The site on this bacterial Maf-like protein posed a problem of mixed chemistry. Its largely helical surface set aromatic and aliphatic side chains among charged ones, so a binder had to bury nonpolar area without stranding a charge away from water or a partner.

Target sequence: MKSVVFCSSARFAKDLDAFMGRLHALAKEKGMRLTILHPEFAMDQHHLHHLSEKERLKDPVYRAEIAGKVYDHLFRKVRTADICFVYNKDGYIGANVTGELFAAAVLGKMVYALDEKTLMGHYPHDLYEEPSVRKLVHEVISTPEDLLERLI

Starting design, a 74-residue minibinder: RRRRSFFFDDDDDEEEVEQFREFILEMGRALGVPRERVERFLDGRRALLRRLAGAFRELPEIFREVFDQFEREQ

None of these binders was made or assayed, and all structures and outcomes were computed. In each round a script placed mutations in the parent sequence, the best binder up to that point.

Round 1 introduced F23M in helix 1, F56H in a loop and E61D in helix 4. The start had no reliable pose, so the old residues had no assignable contacts. Carrying these mutations, the binder was predicted to bind far better, and it became the parent sequence. Its His56 lay against target Gly94, Ala95 and Thr98 and hydrogen-bonded to the threonine, while its Met23 and Asp61 made no lasting contact. A ring with polar nitrogens plausibly suited that spot, though no mutation was tested alone.

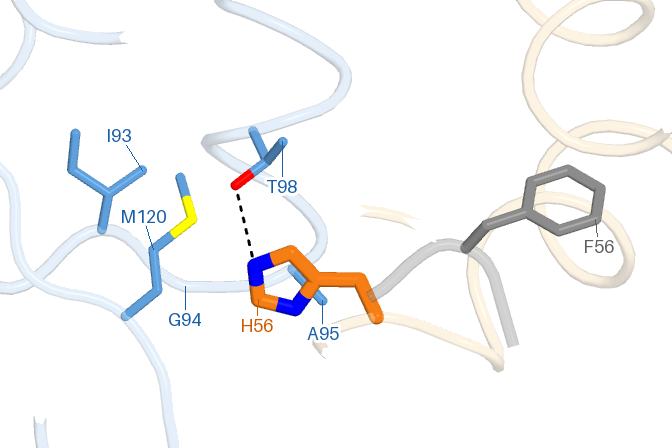
F56H near target Gly94, Ala95 and Thr98, with the old binder laid onto the new pose, the old side chain gray, the new one orange and target residues blue. Dashes in these pictures mark polar contacts in a single prediction; only those that persist from model to model count as bonds in the text.

Round 2 combined H56V with E65L in helix 4. The histidine had bonded to target Thr98, and the glutamate had formed a salt bridge with target Arg63. Judged against the parent sequence, the variant's predicted hold was looser. The valine reached only target Ala95, and the leucine rested on target Arg63 and Ala67. Losing both polar interactions probably outweighed the contacts gained elsewhere.

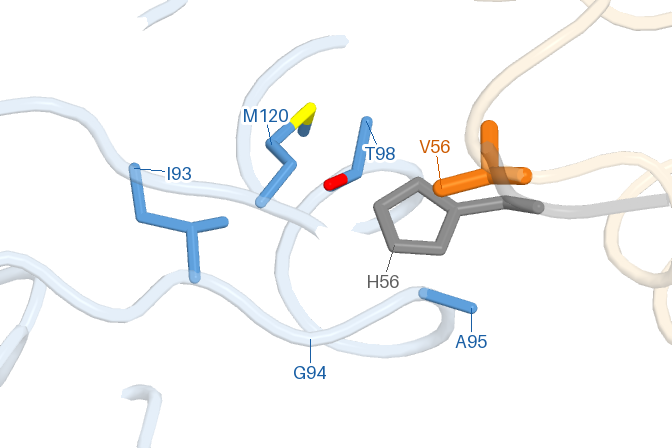
H56V beside target Gly94, Ala95 and Thr98.

Round 3 made L31S in helix 1, where the leucine had nestled among target Phe75, Arg79, Ala103 and Leu107. For this mutation, the computed binding verdict was strongly unfavorable. No credible pose remained. Serine is small and polar, and likely left this mostly hydrophobic patch unfilled.

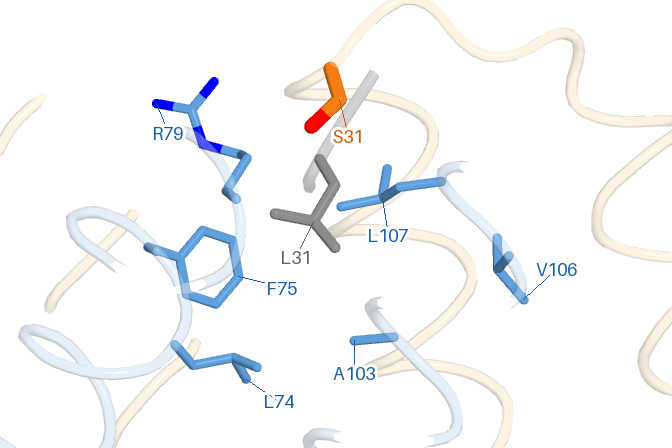
L31S among target Phe75, Arg79, Ala103 and Leu107.

Round 4 made F41Y in helix 2. The phenylalanine had sat against target Phe102, Ala105, Val106 and Leu136. With F41Y, the binder was predicted to bind far worse than the parent sequence. The complex no longer settled into a reliable pose, suggesting that these nonpolar neighbors offered the added hydroxyl neither room nor a partner.

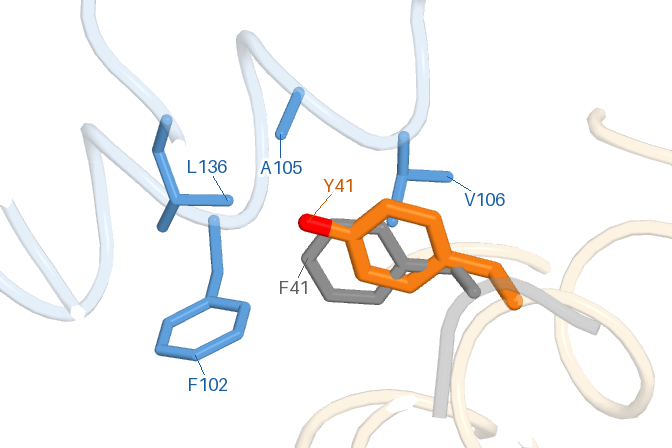
F41Y with target Phe102, Ala105, Val106 and Leu136.

Round 5 made L48R in helix 3, replacing a leucine that touched target Phe102, Glu130, Ser132 and Val133. Against the parent sequence, the variant's modelled hold was looser. Of those neighbors the arginine kept only Ser132, and it came close to target Lys135. Lost nonpolar packing and repulsion between positive charges were the likely costs.

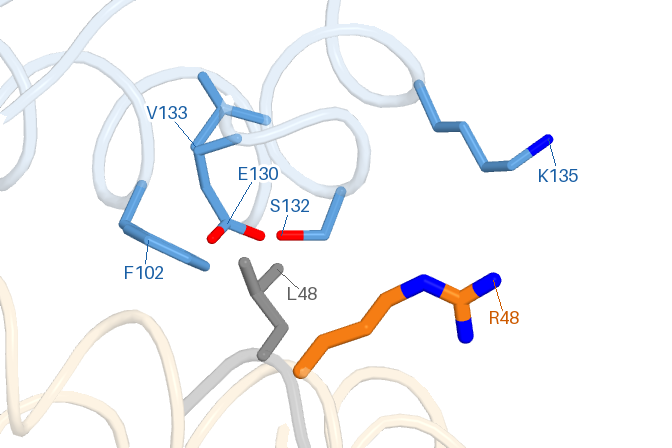
L48R near target Phe102, Ser132, Val133 and Lys135.

Round 6 made Q69A in helix 4, where the glutamine had leaned on target Tyr71. Looking at Q69A, the predicted binding verdict was unfavorable. The alanine made no persistent contact, presumably being too short to reach the ring.

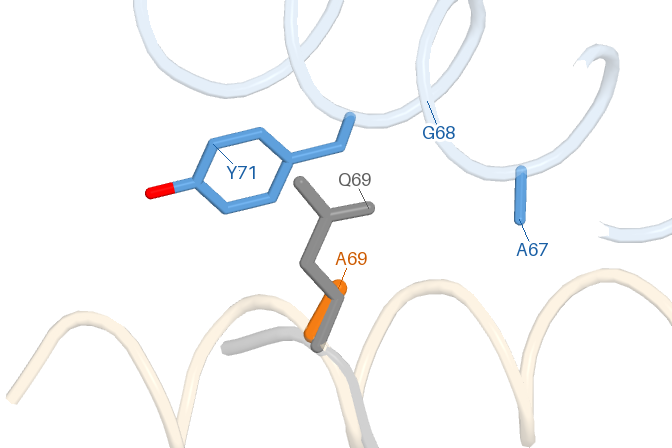
Q69A beside target Tyr71.

Round 7 combined F41L with L48F and A55L in helix 3. Binder Phe41 and Leu48 had both touched target Phe102 and its surroundings, while binder Ala55 had grazed target Tyr128. Carrying all three, the binder was expected to bind worse than the parent sequence. The new Phe48 kept the old partners and the new Leu55 reached target Met120, Gly121 and His122, but the new Leu41 lost target Phe102 and Leu136. Shrinking position 41 was a plausible cause, though it was not isolated.

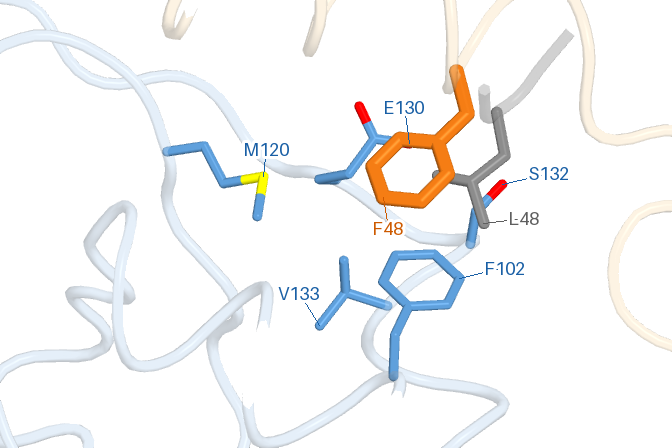
L48F with target Phe102, Glu130, Ser132 and Val133.

Round 8 brought together L48R, L52I and A55L, all in helix 3. Binder Leu52 had contacted target Thr98, Phe102 and Met120, with binder Leu48 also on Phe102 and Ala55 at the fringe. Compared with the parent sequence, the predicted hold was much looser. No dependable pose emerged. L48R alone had done less harm, so isoleucine's branching near the backbone, the added bulk at 55, or both may have compounded it.

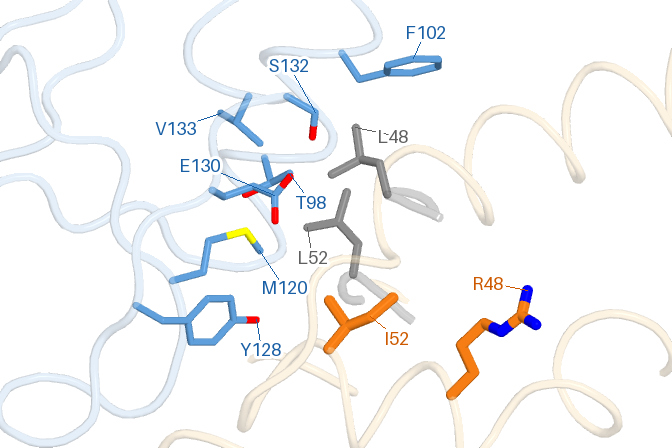
L52I and L48R near target Thr98, Phe102, Met120 and Val133.

Round 9 paired R57P, in a loop, with Q69R. The old arginine had made no stable contact, and the glutamine had touched target Tyr71. The computed binding verdict on this pair was favorable, and the variant became the parent sequence. Binder Arg69 spanned target Gly68 and Tyr71, while binder Pro57 stayed off the target. Elsewhere, binder Met27 met target Phe102, and binder Glu65 hydrogen-bonded to the backbone of target Ala64. Greater reach at 69 would fit the earlier alanine result, but proline might also have helped by stiffening the loop.

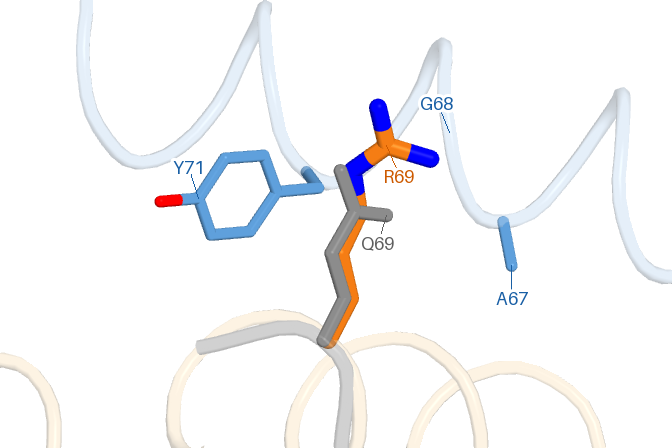
Q69R beside target Gly68 and Tyr71.

Round 10 made L52M. In the current parent sequence, the leucine had touched target Phe102 and Met120. Carrying L52M, the binder was predicted to bind far better, and it took over as the parent sequence. The methionine kept both partners and extended to target Glu130 and Val133. Binder Phe20 also joined target Phe102, although the bond to target Ala64 and binder Leu48's contact with target Glu130 disappeared. A longer, flexible, unbranched chain probably followed the hollow more closely.

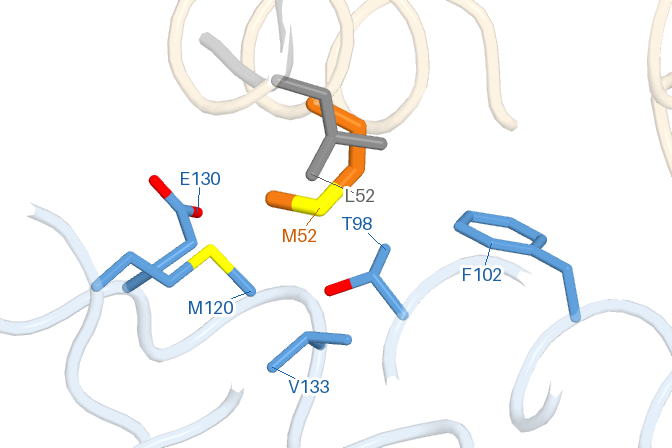
L52M among target Phe102, Met120, Glu130 and Val133.

Round 11 combined I24P in helix 1 with M52F. Both old residues had rested on target Phe102, with the methionine extending toward target Val133. Judged against the parent sequence, the expected hold was far looser. The binder had no trustworthy pose. Proline could have disrupted the helix, or a rigid ring could have crowded the space methionine had filled.

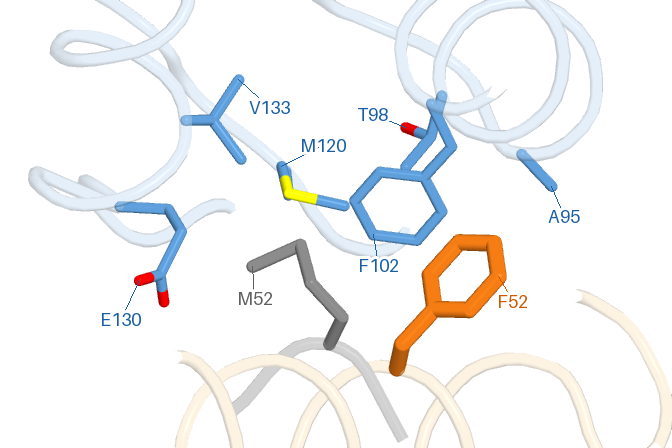
M52F near target Phe102, Met120, Glu130 and Val133.

Round 12 paired M52S with L59Q in helix 4. The methionine had bridged target Phe102, Met120, Glu130 and Val133, and the leucine had covered target Ala95 and Thr98. Here the predicted binding verdict was strongly unfavorable. The serine retained only target Phe102, and the glutamine hydrogen-bonded to the backbone of target Ala95. That bond apparently could not repay the nonpolar packing lost at both positions.

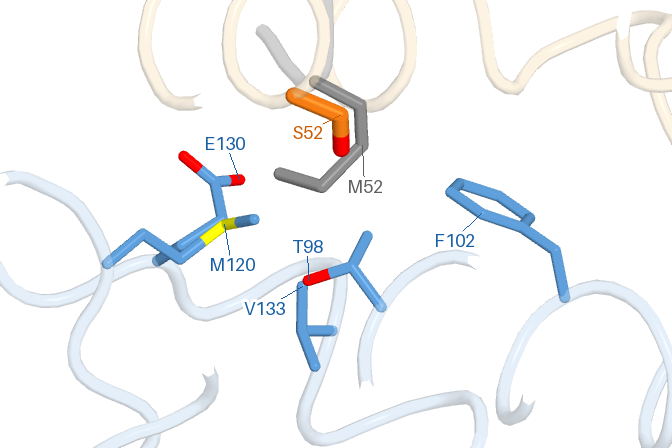
M52S with target Phe102, Met120, Glu130 and Val133.

Round 13 combined F20Q in helix 1 with F70Y in helix 4. Binder Phe20 had touched target Phe102, and binder Phe70 had lain against target Tyr71 and Phe75. With these mutations, the binder was modelled to bind far worse than the parent sequence. The tyrosine kept both aromatic partners, but the glutamine held no steady contact, and binder residues 52, 56 and 59 lost some packing. Uncovering part of target Phe102 seemed the likelier cause.

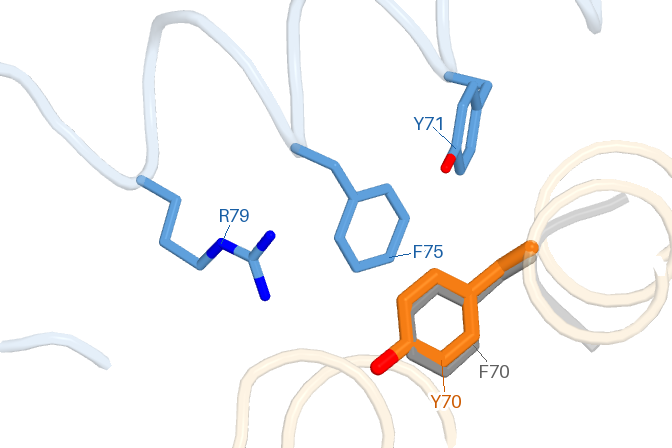
F70Y beside target Tyr71, Phe75 and Arg79.

Round 14 again included F70Y, at the ring facing target Tyr71 and Phe75, now with R45Q at a loop arginine that had only brushed target Leu136. Relative to the parent sequence, the predicted hold was neither firmer nor looser, and the parent was kept. The tyrosine packed as before, and the glutamine hydrogen-bonded to target Lys135. The hydroxyl thus seemed tolerable, pointing to F20Q in the previous round, unless R45Q had masked a cost.

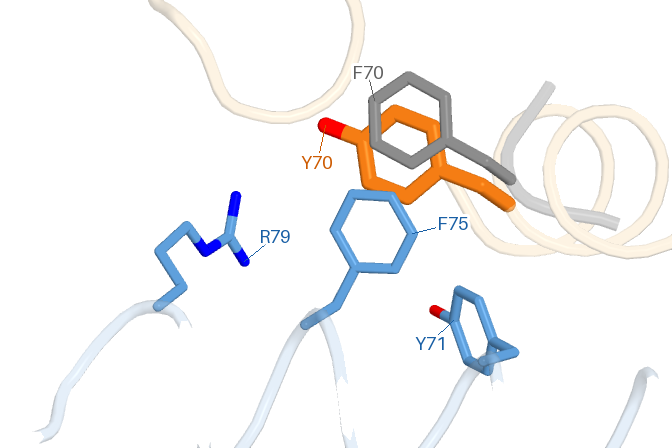
F70Y with target Tyr71, Phe75 and Arg79.

Round 15 combined R51L in helix 3 with E58Q and E65P in helix 4. Binder Arg51 and Glu65 had formed salt bridges with target Glu130 and Arg63 respectively, while binder Glu58 had skimmed target Ala95. Looking at this set, the computed binding verdict was strongly unfavorable. The leucine still touched target Glu130 and the glutamine settled on target Ala95, but both bridges were gone and the proline scarcely reached target Ala67. Binder Arg69 and Glu73 also lost contacts, so proline may have distorted helix 4 as well.

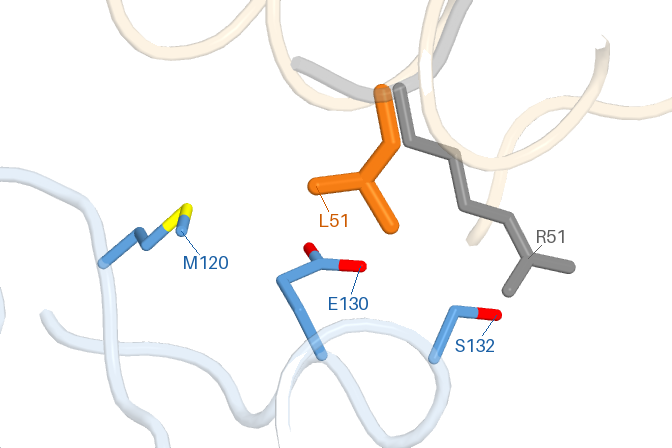
R51L near target Met120, Glu130 and Ser132.

Round 16 paired L59F with F70M. The leucine had covered target Ala95 and Thr98, and the phenylalanine had met target Tyr71 and Phe75. Carrying both, the binder was predicted to bind far worse than the parent sequence. The methionine kept the same neighbors, but the new ring touched only target Ala95, and binder His56 lost target Gly94 and its bond to Thr98. Bulk at 59 may have displaced the histidine, though losing the ring at 70 could also have mattered.

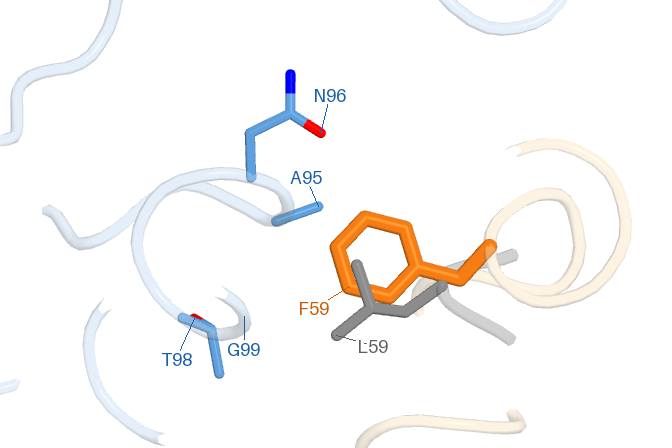
L59F beside target Ala95 and Thr98.

The best design overall came from round 10 and carried F23M, L52M, F56H, R57P, E61D and Q69R. It had a confidently modelled interface and was predicted to bind far better than the start.

Final sequence: RRRRSFFFDDDDDEEEVEQFREMILEMGRALGVPRERVERFLDGRRALLRRMAGAHPELPDIFREVFDRFEREQ

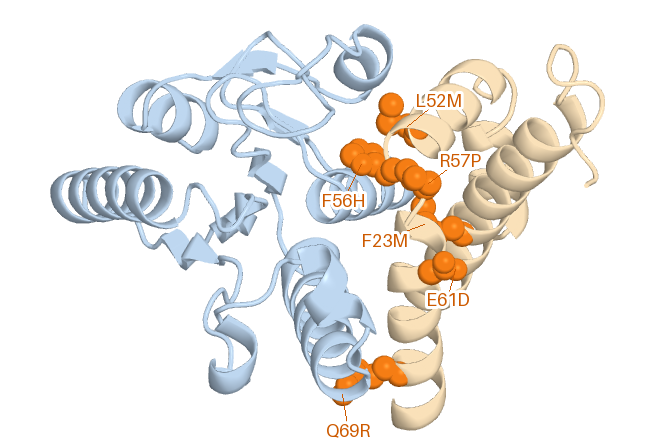
The whole final complex, with the target pale blue, the binder pale orange and side chains that differ from the start shown as orange spheres.

The predictions favored a broad nonpolar face around target Phe102, supplied by binder Phe20, Ile24, Met27, Phe41, Leu48 and Met52. Single mutations gave the clearest preferences: flexible methionine over leucine at 52, phenylalanine over tyrosine at 41, leucine over arginine at 48, and leucine over serine at 31, beside target Phe75 and Leu107. Binder position 69 did better with a side chain long enough to reach target Tyr71.

Evidence from combined mutations was less certain. It favored binder His56 bonded to target Thr98 with Leu59 alongside, an aromatic ring at binder position 70, and salt bridges from binder Arg51 to target Glu130 and from binder Glu65 to target Arg63. The models argued against small or polar side chains in the nonpolar face, positive charge near target Lys135 and, more tentatively, rigid bulk at binder positions 52 and 59 or proline within the contacting helices.